The target is acyl-CoA thioesterase.

Target sequence: MAGTKPVSASQVIMTELVLPSHTNAIGSIFGGTIMAWIDIAAAIAAQRHSGREVVTASIDRLDFVAPVYKGWVVNMKASVNFTSRTSMEVGVRVDAENPKTGETFHTASAYTTFVALGSNGKPIEIPGLELETDTDRRRFEAGKKRREMRLAQKKS

Starting binder sequence: HNLFREMDRLLIRAFITRLRIVREFIDDVDDGREIVRRARRVLDELADELERIIRRFNDDPELRRNARENARRFIRFFRRVVDLLDRAARN

Co-folded model of the target and the binder:
Amino acid sequence: MAGTKPVSASQVIMTELVLPSHTNAIGSIFGGTIMAWIDIAAAIAAQRHSGREVVTASIDRLDFVAPVYKGWVVNMKASVNFTSRTSMEVGVRVDAENPKTGETFHTASAYTTFVALGSNGKPIEIPGLELETDTDRRRFEAGKKRREMRLAQKKS
Amino acid sequence: HNLFREMDRLLIRAFITRLRIVREFIDDVDDGREIVRRARRVLDELADELERIIRRFNDDPELRRNARENARRFIRFFRRVVDLLDRAARN
Repeated sequence: MAGTKPVSASQVIMTELVLPSHTNAIGSIFGGTIMAWIDIAAAIAAQRHSGREVVTASIDRLDFVAPVYKGWVVNMKASVNFTSRTSMEVGVRVDAENPKTGETFHTASAYTTFVALGSNGKPIEIPGLELETDTDRRRFEAGKKRREMRLAQKKS
Repeated sequence: HNLFREMDRLLIRAFITRLRIVREFIDDVDDGREIVRRARRVLDELADELERIIRRFNDDPELRRNARENARRFIRFFRRVVDLLDRAARN
């Protein structure tokens, strides 16, 4: 089942309502909750691309640029940016919306690395990535650089 | 306010620890079953620490209930990842 799949085939839009259980005493969302949502959205994108069970191997640190409050809607858009033999990078954009006013805010971005696992529990080869647009090509090159940096840090 | 920040810092540290566990498993740093055993100990300790923090939210039962529900969701997600690694280690 080798070959390629386009970036668009991995796209995920995940929408969550911020409930009281997601929030601190002042009604703003826990960072840990957004991290979990990002991981889930990215895992779905990785599963769509690879057709396999996936595990998260790394994630860039998240900085929250604006508070998100209970009753707001969090929209996460994820897609595969870069692939190697058995791993892929998924980019996630997080926007928050106050549905009462219609205002929206960019809240976070993340780059996550997933490894596909075969039935024997070992990493397995995945389809390559078909680059359809200039944005896809730019993201692929950026993802390649991020992987190279991660591998260099691991060896030191 | 301080308790919520303490809880959030613990959740973030736990997430990072989960990533390290997954990396060790993939890289065959150790026997896969040993890695899973360590991961389950980490998960148990996390659950205990979260519950200790949550019990200190005595001033507001609604806030305590909300914190507990959030912690349970986090624990379930972490456990799901560990269960996946466990199945992989048996194969």

All structures and outcomes here are computed predictions, with nothing measured in the lab.

The first trial puts p.Asp27Pro into helix 1 of the starting binder, where Asp27 forms a salt bridge with target Lys154. The mutant underperforms in silico and cannot be placed reliably on the target. Proline removes the charge and lacks the backbone NH a helix needs, and either could be responsible. The starting design remains the current lead.

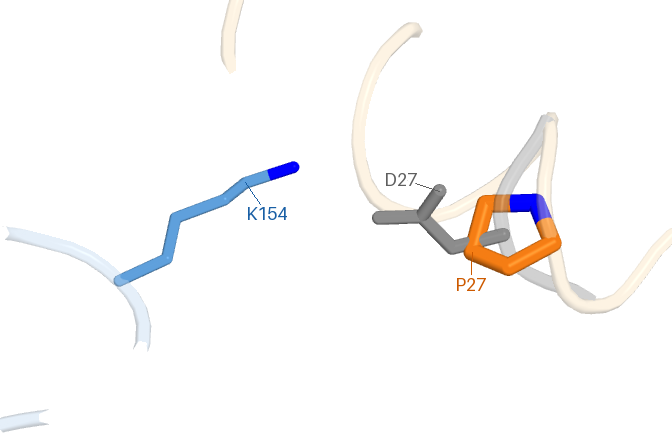
p.Asp27Pro beside target Lys154, with the old side chain gray, the new one orange and target residues blue. These views use one predicted model apiece and draw its polar contacts as dashes; the description keeps to bonds found in a majority of the models.

Next, p.Leu19Arg replaces a helix 1 leucine that rests against target strand residues Thr56, Ser58 and Ile59. The modelled interface deteriorates sharply, leaving no dependable binding mode. A long, charged side chain probably suits this close packing poorly, and Leu19 stays.

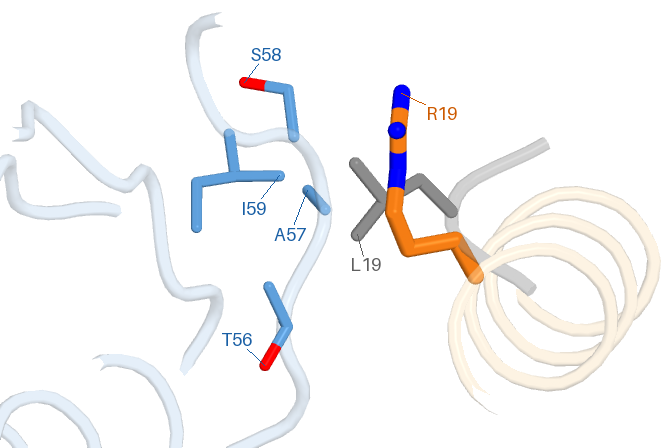
p.Leu19Arg with target Thr56, Ala57, Ser58 and Ile59.

Further along helix 1, p.Ile26Leu alters the residue that contacts target Val115. It ranks about level with the current lead. Leucine reaches Val55 as well as Val115, suggesting that this hydrophobic patch accepts either isomer. Ile26 is retained.

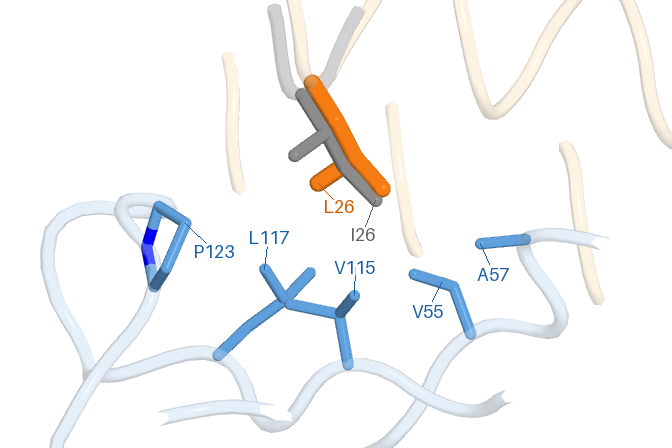
p.Ile26Leu with target Val55, Ala57, Val115, Leu117 and Pro123.

In helix 3, Asn70 lies against target Phe30 and hydrogen-bonds to Thr33. With p.Asn70Glu, the design comes out ahead in the prediction. Glutamate preserves both contacts and adds target His22, while binder Ile12 gains target Gly31. The longer side chain may reach this partly polar site more easily. This mutant becomes the current lead.

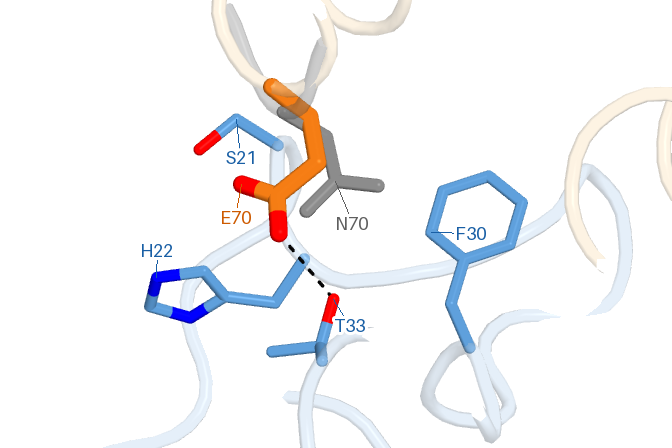
p.Asn70Glu with target Ser21, His22, Phe30 and Thr33.

The mutation p.Ile12Thr acts on a helix 1 residue that sits against target Gly31 and Met35. The result ranks lower. Threonine holds on to Met35 but loses Gly31, and although binder Asp28 gains a salt bridge with target Lys122 and binder Leu84 meets target Glu53, these do not compensate. A smaller, more polar residue likely covers the surface less well, so Ile12 stays.

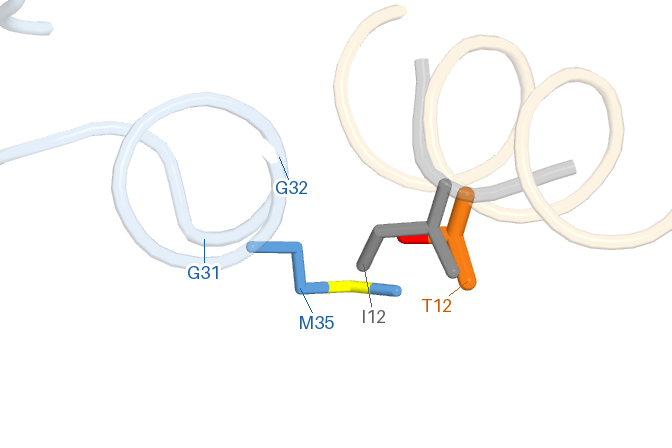
p.Ile12Thr with target Gly31, Gly32 and Met35.

Returning to position 70, p.Glu70Phe replaces the glutamate that touches target His22 and Phe30 and hydrogen-bonds to Thr33. It underperforms in silico, and its placement on the target is uncertain. The bulky ring cannot make the hydrogen bond available to both asparagine and glutamate, which may explain the drop. Glu70 remains.

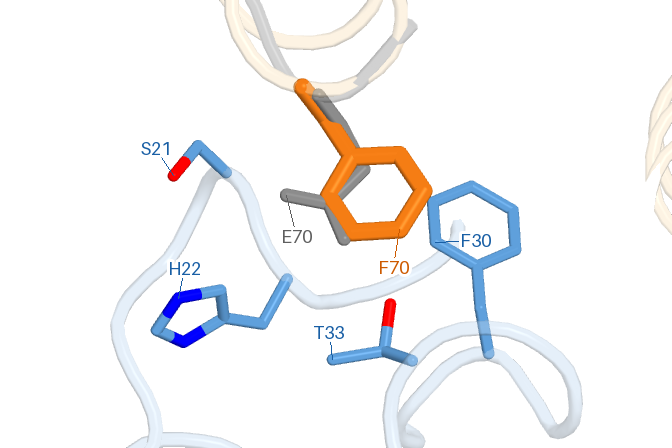
p.Glu70Phe laid onto the earlier design's pose, with target Ser21, His22, Phe30 and Thr33.

One turn earlier in helix 3, p.Asn66Gln lengthens a side chain that contacts target Ser21. The mutant comes out behind in the prediction. Glutamine only grazes target Pro20, and binder Phe4, Ile12 and Asn91 lose their contacts with target Asn24, Gly31 and Asn120, respectively. The extra length may shift how the binder sits, and the mutation is dropped.

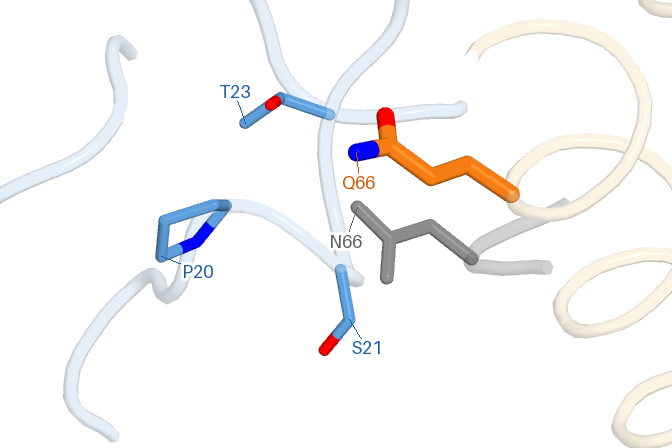
p.Asn66Gln with target Pro20, Ser21 and Thr23.

With p.Phe74Tyr, a hydroxyl is added to a helix 3 ring that lies over target Gly32, Thr33 and Ala36. The modelled interface deteriorates. Tyrosine makes no lasting contact with the target, and binder Ile12 loses target Gly31. There may be too little room for a hydroxyl against these small residues. Phe74 is kept.

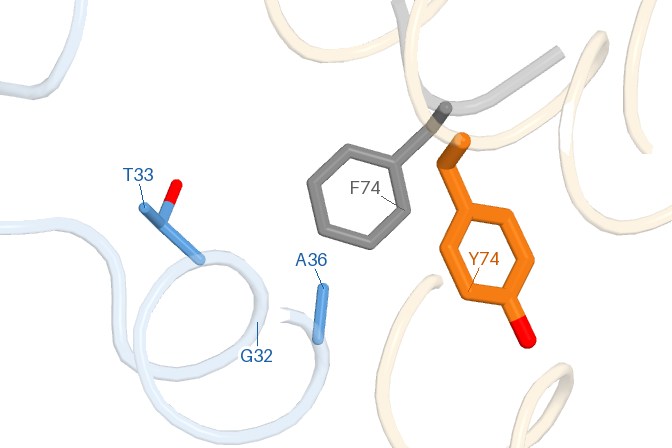
p.Phe74Tyr with target Gly32, Thr33 and Ala36.

Near the end of helix 3, p.Ala88Gly removes a methyl group that touches target loop residue Gly121. This design outperforms the current lead in silico and replaces it. Glycine only brushes target Asn120, Gly121 and Lys122, but binder Leu19, Val22 and Arg23 all gain contact with target Ala57. Less bulk at the loop may let helix 1 settle closer to the strand.

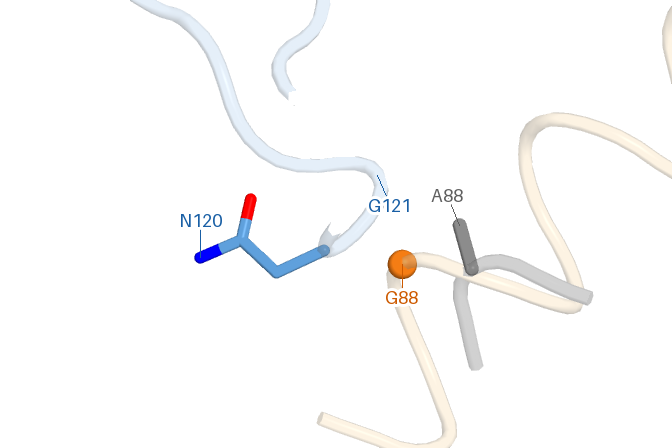
p.Ala88Gly with target Asn120 and Gly121.

The following trial, p.Leu11Arg, changes a helix 1 residue in only slight contact with target Gly32. It ranks far lower, with no reliable arrangement of the complex. So light a contact does not explain the size of the effect, though arginine may crowd the interface or disturb the binder's own packing. Leu11 stays.

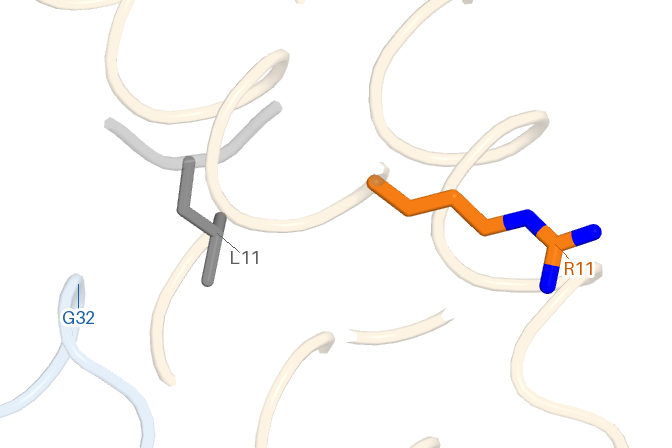
p.Leu11Arg laid onto the earlier design's pose, with target Gly32.

Early in helix 1, p.Arg5Glu reverses the charge of a residue with no consistent target contact. The modelled interface improves, and the mutant becomes the current lead. Glutamate makes no consistent contact either, although binder Phe74 picks up target Thr33. The contacts offer little explanation, and an indirect effect of charge is one possibility.

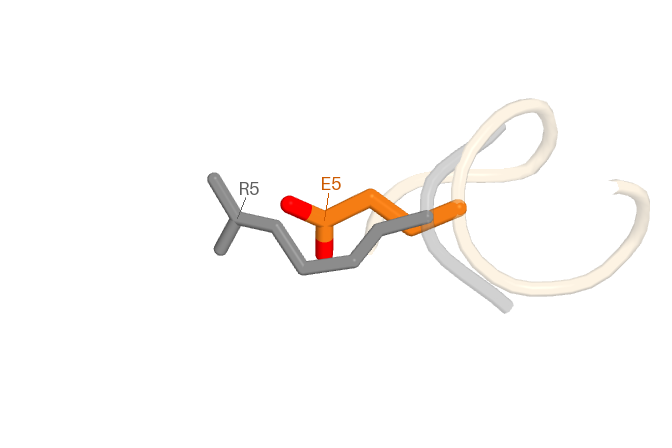
p.Arg5Glu, with no target residue near enough to be drawn.

In helix 3, p.Asn66Ile substitutes a branched hydrocarbon for the amide that rests on target Ser21. It comes out ahead in the prediction and is carried forward. Isoleucine itself only skims Ser21, but helix 1 rearranges its contacts: Phe4 trades target Asn24 and Ala25 for Ser21, Glu5 reaches target Phe30, and Ile12 meets target Gly32. Binder Asp8 loses its hydrogen bond to the target Gly31 backbone. Since glutamine also makes little contact yet ranks lower, position 66 probably acts through how it seats the binder.

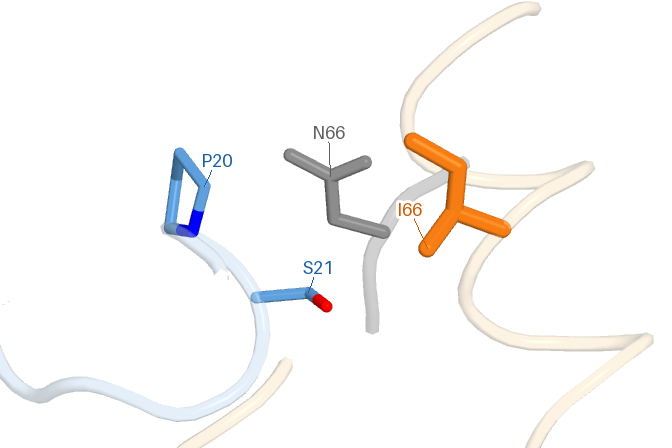
p.Asn66Ile with target Pro20 and Ser21.

The mutation p.Phe4Val shrinks the helix 1 residue that now spans target Ser21 and Phe30. The design underperforms in silico by a wide margin. Valine keeps only Phe30, and is presumably too short to cover the surface that the ring does. Phe4 remains.

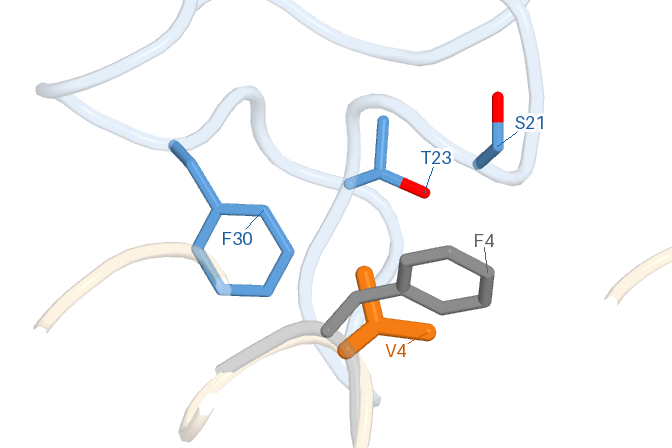
p.Phe4Val with target Ser21, Thr23 and Phe30.

Next door, p.Glu5Arg restores the original residue where glutamate now leans on target Phe30. The mutant falls far behind in the prediction. Arginine has no stable contact, binder Phe4 slips from target Ser21 to Asn24, and binder Arg87 loses target Asn120 and Gly121. Binder Asp8 regains its bond to target Gly31, but binder Arg23 comes close to the similarly charged target Lys154. Both trials at position 5 favor glutamate, perhaps through an influence on the whole pose, and it is retained.

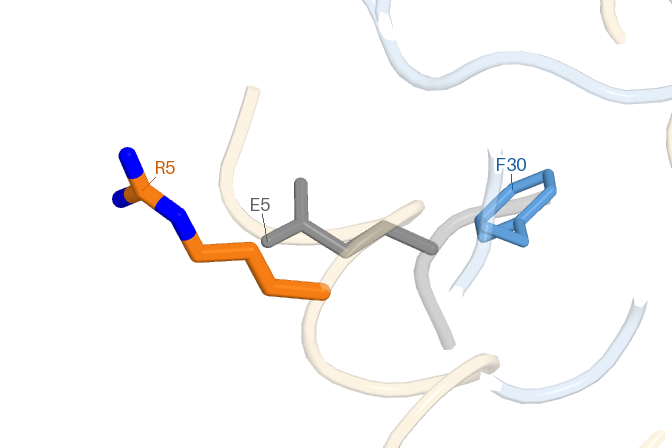
p.Glu5Arg with target Phe30.

At the start of helix 1, p.Asn2Asp adds a negative charge to a residue with no persistent target contact. The ranking is essentially unchanged. Aspartate just grazes target Phe30, so the position seems peripheral, and the current lead stands.

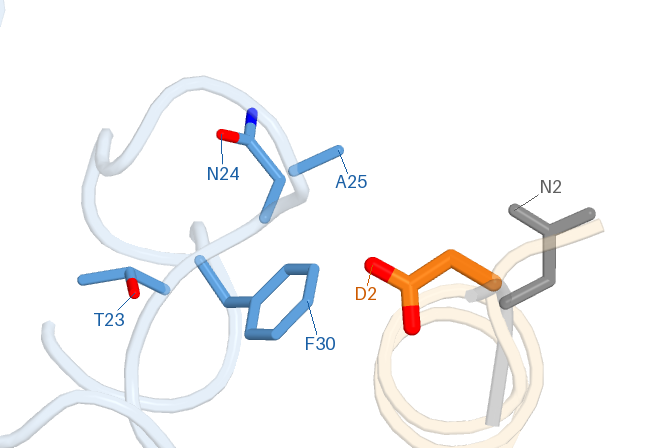
p.Asn2Asp with target Thr23, Asn24, Ala25 and Phe30.

The best design overall carries p.Arg5Glu, p.Asn66Ile, p.Asn70Glu and p.Ala88Gly. It ranks far higher than the starting binder, and its interface is predicted with confidence.

Final binder sequence: HNLFEEMDRLLIRAFITRLRIVREFIDDVDDGREIVRRARRVLDELADELERIIRRFNDDPELRRIAREEARRFIRFFRRVVDLLDRGARN

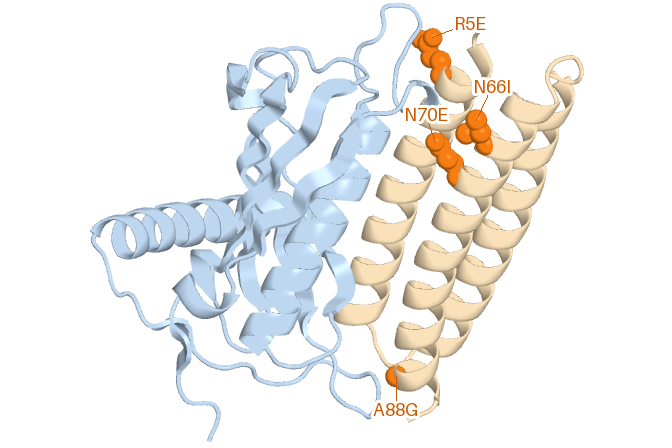
The final complex, with the target pale blue, the binder pale orange and side chains that differ from the start shown as orange spheres.

Against this target, the predictions favor a largely hydrophobic face on binder helix 1. Phe4 offers a large ring to target Ser21 and Phe30, and Ile12 covers target Gly32. Leu19 lies along target Thr56 to Ile59, and isoleucine or leucine at position 26 meets target Val115. Binder Phe15 on target Met35, Asp39 and Ile59, and binder Val22 on target Val55 and Ala57, complete this face but are untested.

Polar contacts accompany it. Binder Arg18, Asp27 and Arg80 form modelled salt bridges with target Asp39, Lys154 and Glu53, respectively, and binder Asp8 hydrogen-bonds to the target Gly32 backbone. The predictions prefer glutamate at binder position 5 and at position 70, which hydrogen-bonds to target Ser21 in the final model. They also favor isoleucine at 66, phenylalanine at 74, and glycine at 88, beside the target loop from Asn120 to Lys122 that binder Arg87 and Asn91 engage.

They disfavor arginine at binder positions 5, 11 and 19, smaller side chains at 4 and 12, proline at 27, glutamine at 66, phenylalanine at 70 and tyrosine at 74.